User: Here is the target, a protein adenylyltransferase from Halobacteriaceae, possibly just one domain: MGDAEAIRTELAALKSELEGEYPIRDLGVFGSYARDEQGPESDLDVLVTFDRPVSLFELVRLENEISDRLDRDVDLVTRESLKPRIRSAVDEDVVYV

And the starting antibody Fv: VH: QVQLQESGPGLVAPSQSLSITCTVSGFSLSIFHVNWVRQPPGKGLEWLGMIRSNGKAAYNSALKSRLSISKDNSKSQVFLKMNSLHTDDTARYYCARPYRWYLDYWGQGTTLTVSS VL: DIVLTQSPASLSASVGETVTITCRASGNIGNKLAWYQQKQGKSPQLLVYYASNLADGVPSRFSGSGSGTQYSLKINSLQPEDFGSYYCQHYRYKGSTFGGGTKLEIK

Predicted starting complex, target first:
């Protein structure tokens, strides 16, 4: 099982756990980990959407929980925070879990 | 409303140990990490380490053998301890709160002088 | 460990000039770079995060740019309140590091 596939599997399990605590609708990987181009220093780019607005504290807590579980840099990005040009590229890349 | 306030001994002799406390308000230590940064007089910023929301610490590799960072979530306090002080450890010591690793809130800092 | 080299170490410029400060990383840091301003006797204040995003309340005359190992902070139409020291920072899950700083003096 490749490193990127293993991380996506772990993220899927984590999504199931976190759906009880956070109003997560979609969770996906984009960027280098979605393209299997990751190196040792690559961030794990995670796209999230929610069923209701979340607070800054909820977002920070969620990002930190994912980072701590996966033991790596995680960049948790909401769709609303993406610039329109970048959003199109993310849509082409993203692998939802 | 987010605030960080450092407090420490001010003056310490060489070879002794330092303990500085960062007291925080307006946010929870169970959610946010806290970083320590120092600045010797007339010089630049040096990252010392951090305590993560989950209680794990990370340290500047050059100082790791002398540093210990811990916290008490219920008291909203973070502790920086440093052993075997040298005069080179004279600096202003800051605690700071990151958002996604960059430091958006800083304390005012507390000065430590290491002198015999 | 990533090392950040800032240049110049000091800089003098007149009000109204445009200045550029650079930060070179020893390896690719993927735009995980922030810029801070520190005025004499004060704590540092965040100016830029993710290489190019202005922090809230920062005047639009400041801009960050760069990618990979080369990053810059540009100040257009320099104002008297802009003098002080500037630091770049690389941040990541395992820790962070600062550049050596640039002291900006207004002529």
């Amino acid at each position: 099982m490749g490193d990127a596939e293993a991380i996506r599997t772990e993220l899927a399990a984590l999504k199931s756990e976190l759906e009880g605590e956070y109003p997560i609708r979609d969770l996906g990987v984009f960027g280098s980990y979605a393209r299997d181009e990751q190196g040792p220093e690559s961030d794990l780019d995670v796209l999230v959407t929610f069923d209701r607005p979340v607070s800054l504290f909820e977002l920070v807590r969620l990002e930190n929980e994912i980072s701590d579980r996966l033991d790596r840099d995680v960049d948790l990005v909401t769709r609303e925070s993406l610039k329109p040009r970048i959003r199109s590229a993310v849509d082409e890349d993203v692998v939802y879990v | 409303q987010v605030q960080l306030q450092e407090s420490g001994p001010g003056l310490v002799a060489p070879s002794q140990s330092l303990s500085i406390t960062c007291t925080v308000s307006g946010f929870s230590l169970s959610i946010f990490h806290v970083n320590w940064v120092r600045q010797p007089p007339g010089k630049g910023l040096e990252w010392l380490g951090m305590i993560r929301s989950n209680g794990k610490a990370a340290y500047n590799s050059a100082l790791k053998s002398r540093l210990s960072i811990s916290k008490d979530n219920s008291k909203s306090q973070v502790f920086l301890k440093m052993n075997s002080l040298h005069t080179d450890d004279t600096a202003r010591y800051y605690c700071a709160r990151p958002y996604r690793w960059y430091l958006d809130y800083w304390g005012q800092g507390t000065t430590l002088t290491v002198s015999s | 460990d990533i090392v950040l080299t800032q240049s110049p170490a000091s800089l003098s410029a007149s009000v109204g000039e445009t200045v550029t400060i650079t930060c070179r990383a020893s390896g690719n840091i993927g735009n995980k770079l922030a810029w801070y301003q520190q005025k004499q006797g004060k704590s540092p204040q965040l100016l830029v995060y993710y290489a190019s995003n202005l922090a809230d309340g920062v005047p639009s005359r400041f801009s960050g740019s760069g990618s990979g190992t080369q990053y810059s902070l540009k100040i257009n139409s320099l104002q008297p309140e802009d003098f002080g020291s500037y630091y770049c920072q690389h941040y990541r899950y395992k820790g962070s590091t600062f550049g050596g700083g640039t002291k900006l003096e207004i002529k």

Where do they meet?

Reply: The structures and binding effects here are computational predictions, not measurements. The site includes a target helix, running from hydrophobic Phe57 and Val60 to Glu63, Asn64 and Asp68, and acidic loops and strand carrying Glu41, Asp43, Asp71, Asp73 and Asp75. H: and L: mark the antibody's heavy and light chains, each numbered sequentially; target residues have no prefix.

User: What happens with H:A57T, H:A58S, H:P98G and L:N53T together?

Reply: Predicted binding is weaker. None of these CDR positions steadily touches the target beforehand, and the variant has no reliable pose, so contacts cannot explain the loss. The starting design remains the running best.

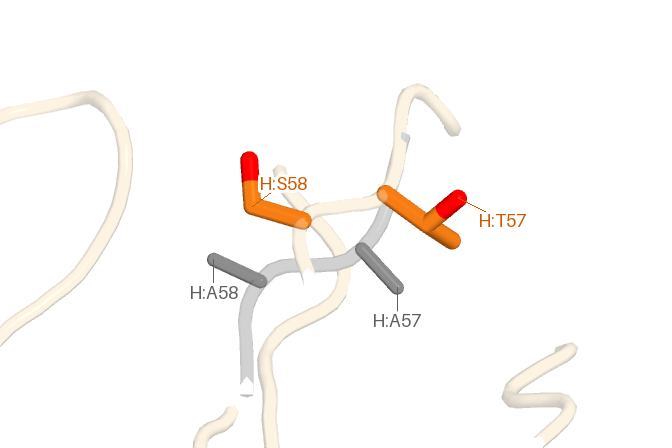
H:A57T and H:A58S, with old side chains gray and new ones orange; target residues, blue in these close-ups, are too distant to draw. These views use one predicted model apiece and draw its polar contacts as dashes; a bond that most other predictions lack is treated as absent in the text.

User: And H:G26L?

Reply: Predicted binding is essentially unchanged. Neither glycine nor leucine at this CDR-H1 position makes lasting contact with the target. The substitution is not kept.

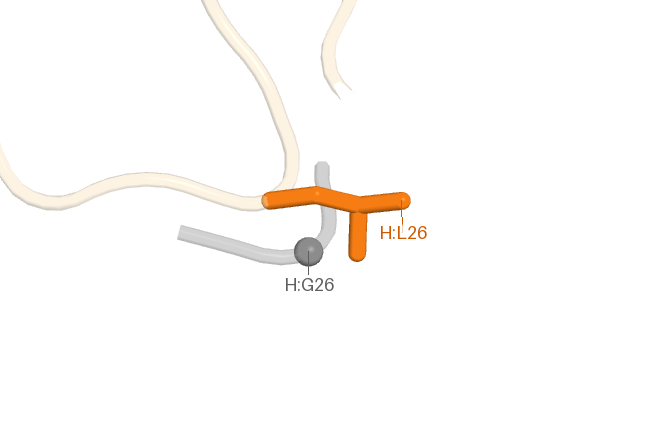
H:G26L, with no target residue near enough to draw.

User: How about H:R52Y with H:R100H?

Reply: The calculation disfavors the pair. H:Arg52 in CDR-H2 forms a salt bridge with Asp68, while H:Arg100 in CDR-H3 bridges Glu63 and Asp75 and hydrogen-bonds to the Leu76 backbone. The variant's placement is uncertain, but removing two positive charges from an acidic site is a plausible cause.

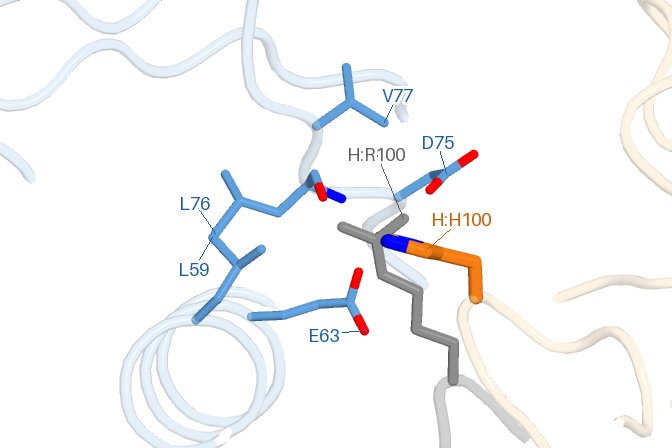
H:R100H beside target Leu59, Glu63, Asp75, Leu76 and Val77.

User: What about H:F27M and L:K32N?

Reply: Predicted binding is reduced. H:Phe27 has no steady contact, whereas L:Lys32 in CDR-L1 pairs with Asp43 and Asp73. Neutral asparagine cannot form those salt bridges, though no dependable pose emerges to confirm this explanation.

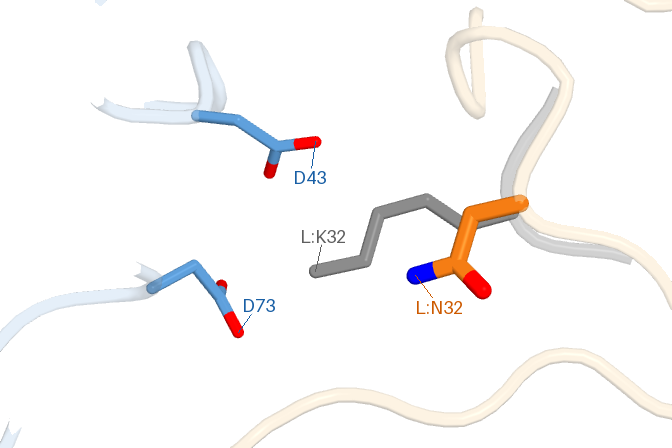
L:K32N laid onto the earlier design's pose, with target Asp43 and Asp73.

User: And L:K32N with H:G26M?

Reply: This variant is also computed to be unfavorable, with an unresolved pose. Since position H:26 tolerates leucine, suspicion falls on the lost lysine charge.

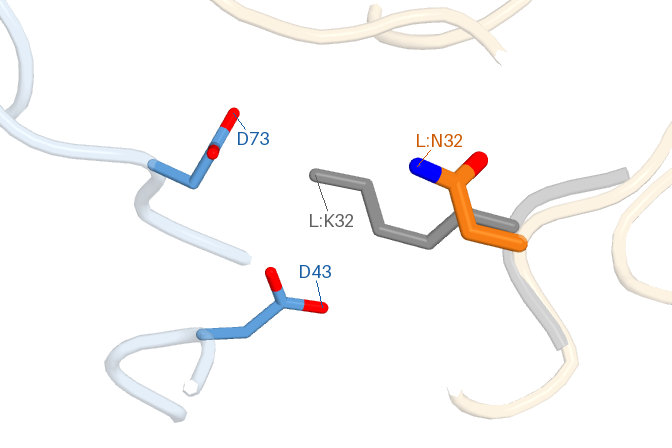
L:K32N near target Asp43 and Asp73, overlaid on the earlier design's pose.

User: What do H:N54R and L:K32R do?

Reply: They weaken predicted binding. H:Asn54 in CDR-H2 originally rests against Asp68 and hydrogen-bonds to it. Arginine there is much bulkier, while at L:32 it preserves the charge. Without a trustworthy pose, neither substitution can be singled out.

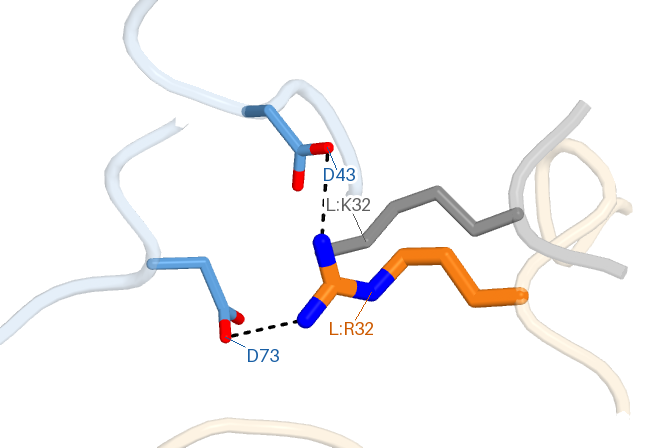
L:K32R with target Asp43 and Asp73.

User: And H:G26V with L:K32G?

Reply: The combination is disfavored. Glycine removes the side chain that reaches Asp43 and Asp73, a likely cost, although the pose is again uncertain. The starting design is still the running best.

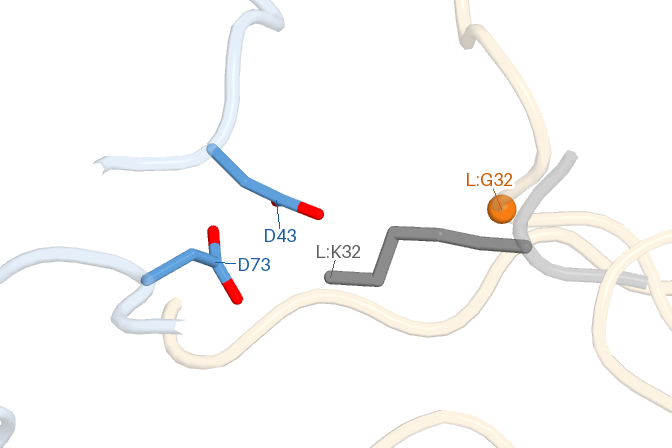
L:K32G with target Asp43 and Asp73.

User: What about L:R92S?

Reply: Predicted binding is stronger, making this the running best. The CDR-L3 arginine gives up a salt bridge with Glu41, and serine only grazes Asp73. These contacts do not explain the gain, but that bridge appears dispensable.

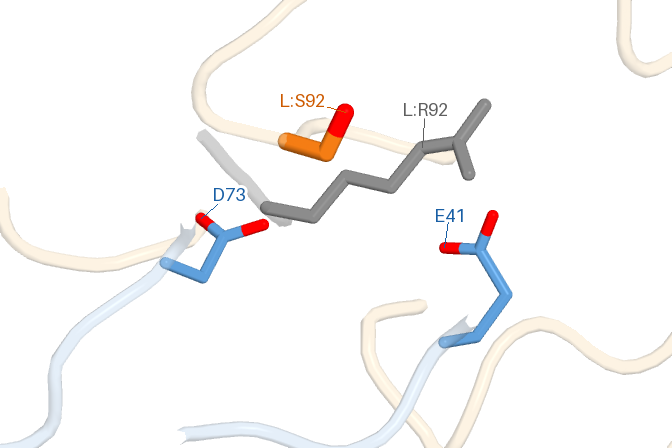
L:R92S with target Glu41 and Asp73.

User: How do H:H33Y and H:W101K fare?

Reply: The calculation favors them, and both are carried forward. In CDR-H1, tyrosine keeps histidine's packing against Asn64 and adds a hydrogen bond to Asp68. In CDR-H3, tryptophan's packing on Asp73 and Asp75 gives way to a lysine that only brushes the area, though its charge may suit those acids. L:His90 also gains a hydrogen bond to Glu41. Either substitution could be responsible.

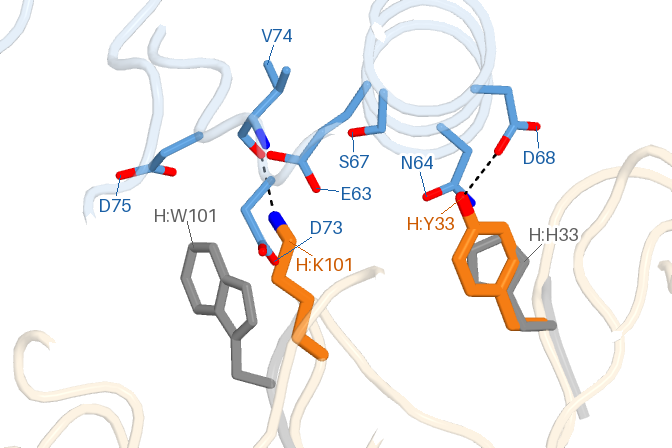
H:W101K and H:H33Y among target Glu63, Asn64, Ser67, Asp68 and Asp73 to Asp75.

User: What about H:I31K with L:S92G?

Reply: Predicted binding is much weaker. In CDR-H1, H:Ile31 lies against Val60 and Arg61; lysine leaves Val60 and forms salt bridges with Glu21 and Glu65. Glycine, like serine, scarcely meets Asp73, while L:Lys32 and L:His90 lose their bonds to Glu41. The new salt bridges apparently cannot offset the lost packing and light-chain bonds.

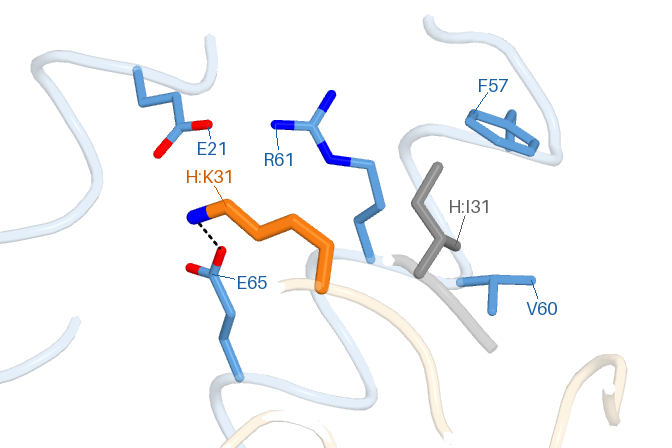
H:I31K with target Glu21, Phe57, Val60, Arg61 and Glu65.

User: And H:Y33L with L:K94H?

Reply: This pair is computed to be unfavorable. Leucine loses tyrosine's contacts with Asn64 and Asp68, and histidine in CDR-L3 loses lysine's salt bridge with Asp71. H:Arg52 picks up a bridge to Asp68, seemingly too little compensation.

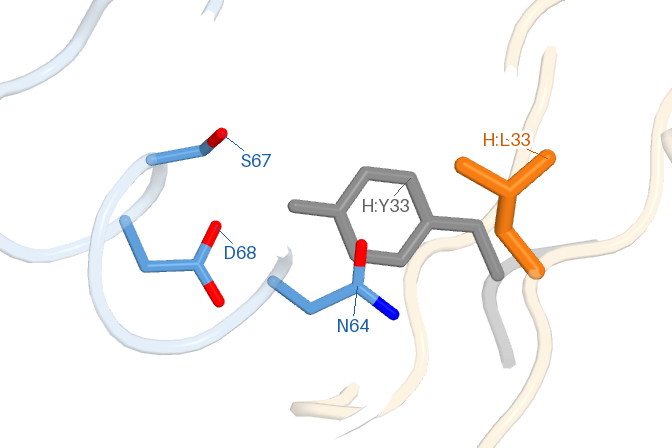
H:Y33L with target Asn64, Ser67 and Asp68.

User: What does L:Y93P do?

Reply: It sharply reduces predicted binding. L:Tyr93 in CDR-L3 lies along Ser67, Asp68 and Asp71 to Asp73, hydrogen-bonding to Asp68 and, through its backbone, to Asp73. Proline instead sits against Glu41, Asp43 and Asp73, and both bonds disappear. Its missing backbone NH and rigid ring probably disrupt the fit.

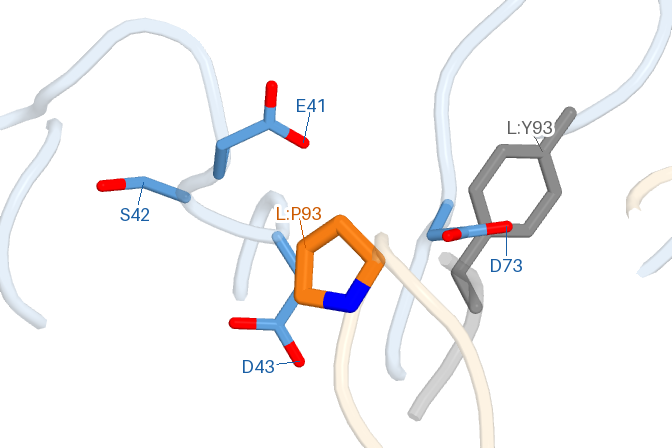
L:Y93P with target Glu41, Ser42, Asp43 and Asp73, the old binder laid onto the new pose.

User: And L:Y50E with L:Y93K?

Reply: Predicted binding is weaker. Lysine keeps the backbone bond to Asp73 but loses Ser67 and Asp68. In CDR-L2, a tyrosine that skims Asp43 becomes a glutamate close to Asp75, where repulsion is likely. L:Lys32 also loses its hold on Glu41.

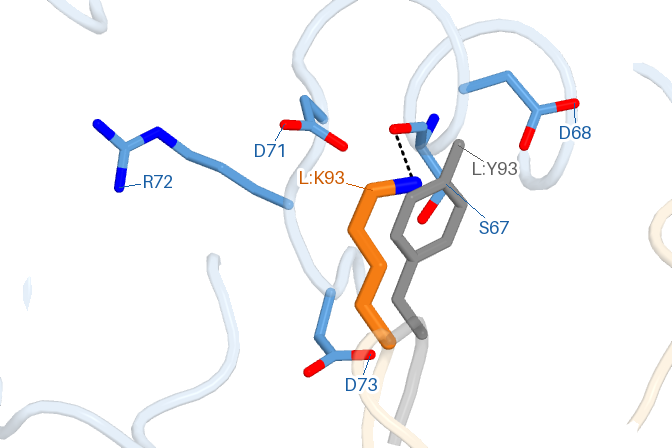
L:Y93K with target Ser67, Asp68, Asp71, Arg72 and Asp73.

User: How about H:Y99L with L:K32R?

Reply: Predicted binding improves, giving a new running best. In CDR-H3, leucine packs against hydrophobic Leu56 and Val60, which tyrosine only brushes. Arginine retains lysine's salt bridges with Glu41, Asp43 and Asp73 and adds packing on Asp43. The credit cannot be divided, but arginine is evidently acceptable here, so its earlier setback may reflect H:N54R or the different background.

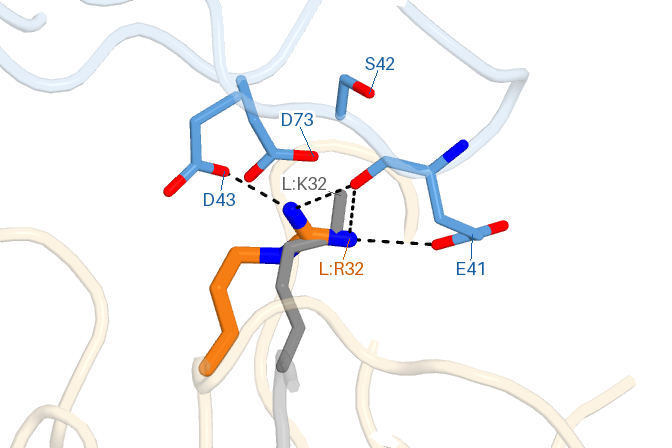
L:K32R with target Glu41, Ser42, Asp43 and Asp73.

User: What about L:Y93L?

Reply: The calculation disfavors it. Leucine preserves the backbone bond and packing along Asp71 to Asp73, but loses Ser67 and Asp68. New salt bridges from H:Arg52 to Asp68 and Asp71, and from H:Lys56 to Asp71, apparently fall short of replacing tyrosine's reach.

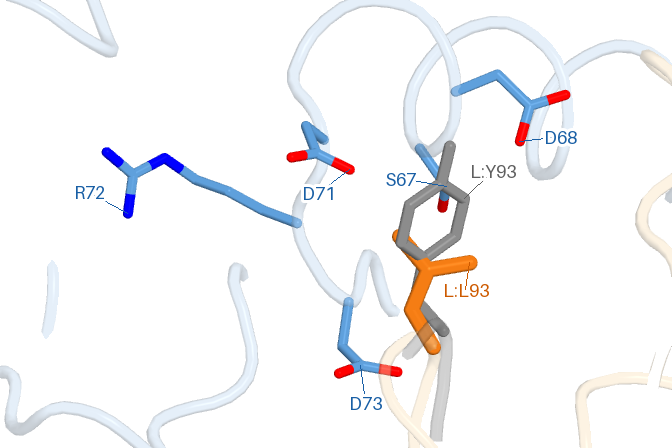
L:Y93L with target Ser67, Asp68, Asp71, Arg72 and Asp73.

User: And H:P98V, H:Y102R, L:S92R and L:Y93L together?

Reply: Predicted binding is stronger, and this becomes the running best. L:Arg92 restores the Glu41 salt bridge, while L:Leu93 packs on Arg72 and keeps the backbone bond to Asp73. H:Arg52 and H:Lys56 both pair with Asp71. Neither CDR-H3 position has steady target contact before or after, though they might alter loop shape or overall charge. Since leucine alone is disfavored, and serine earlier beats arginine at L:92, context seems to matter.

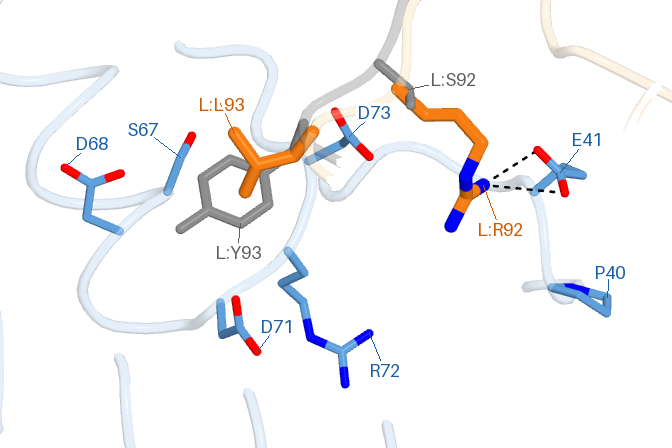
L:Y93L and L:S92R among target Pro40, Glu41, Ser67, Asp68 and Asp71 to Asp73.

User: What about H:N54K with L:Y91H?

Reply: Predicted binding stays about the same, so neither is kept. Lysine still lies against Asp68 and adds a salt bridge with Glu65, while histidine in CDR-L3 loses tyrosine's faint contact with Asp73. L:Arg32 loses its Glu41 salt bridge and two hydrogen bonds vanish elsewhere, perhaps cancelling the gain.

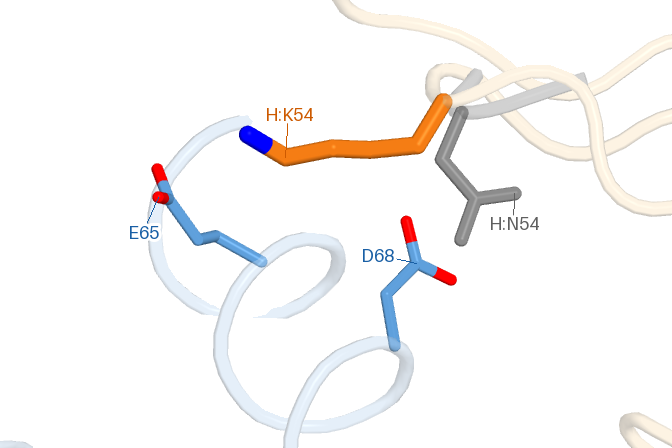
H:N54K with target Glu65 and Asp68.

User: Which design is best overall?

Reply: The one carrying H:H33Y, H:P98V, H:Y99L, H:W101K, H:Y102R, L:K32R and L:Y93L, with L:92 back to arginine. Its predicted binding is far stronger than the starting design's, and its interface is modelled with confidence.

Its sequences are: VH: QVQLQESGPGLVAPSQSLSITCTVSGFSLSIFYVNWVRQPPGKGLEWLGMIRSNGKAAYNSALKSRLSISKDNSKSQVFLKMNSLHTDDTARYYCARVLRKRLDYWGQGTTLTVSS VL: DIVLTQSPASLSASVGETVTITCRASGNIGNRLAWYQQKQGKSPQLLVYYASNLADGVPSRFSGSGSGTQYSLKINSLQPEDFGSYYCQHYRLKGSTFGGGTKLEIK

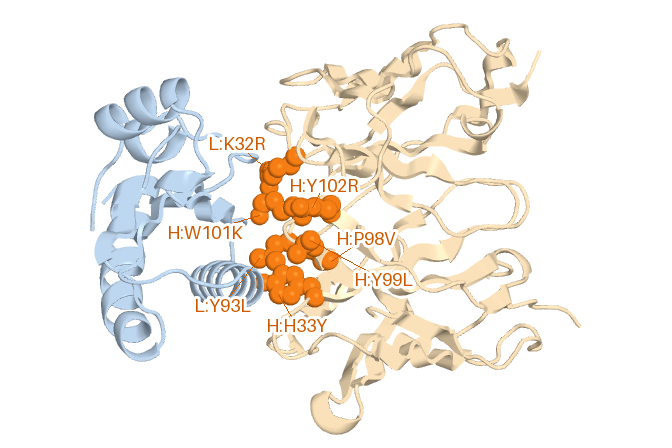
The final complex, target pale blue and binder pale orange, with side chains that differ from the start as orange spheres.

User: So what does this target want from a binder?

Reply: The predictions favor well-placed positive side chains: arginine or lysine at L:32 for Glu41, Asp43 and Asp73; H:Arg100 for Glu63 and Asp75; and H:Arg52, H:Lys56 and L:Lys94 around Asp71. Along the helix, they favor hydrophobic H:Ile31 and H:Phe32 against Phe57, Val60 and Arg61, with H:Tyr33 reaching Asn64 and Asp68. Position L:93 should keep its backbone bond to Asp73, using tyrosine or, with the accompanying substitutions, leucine.

They argue against proline at L:93 and, from combined substitutions only, against a neutral L:32, an acid facing Asp75, or lysine at H:31. Even on this acidic surface, an extra salt bridge does not guarantee stronger predicted binding.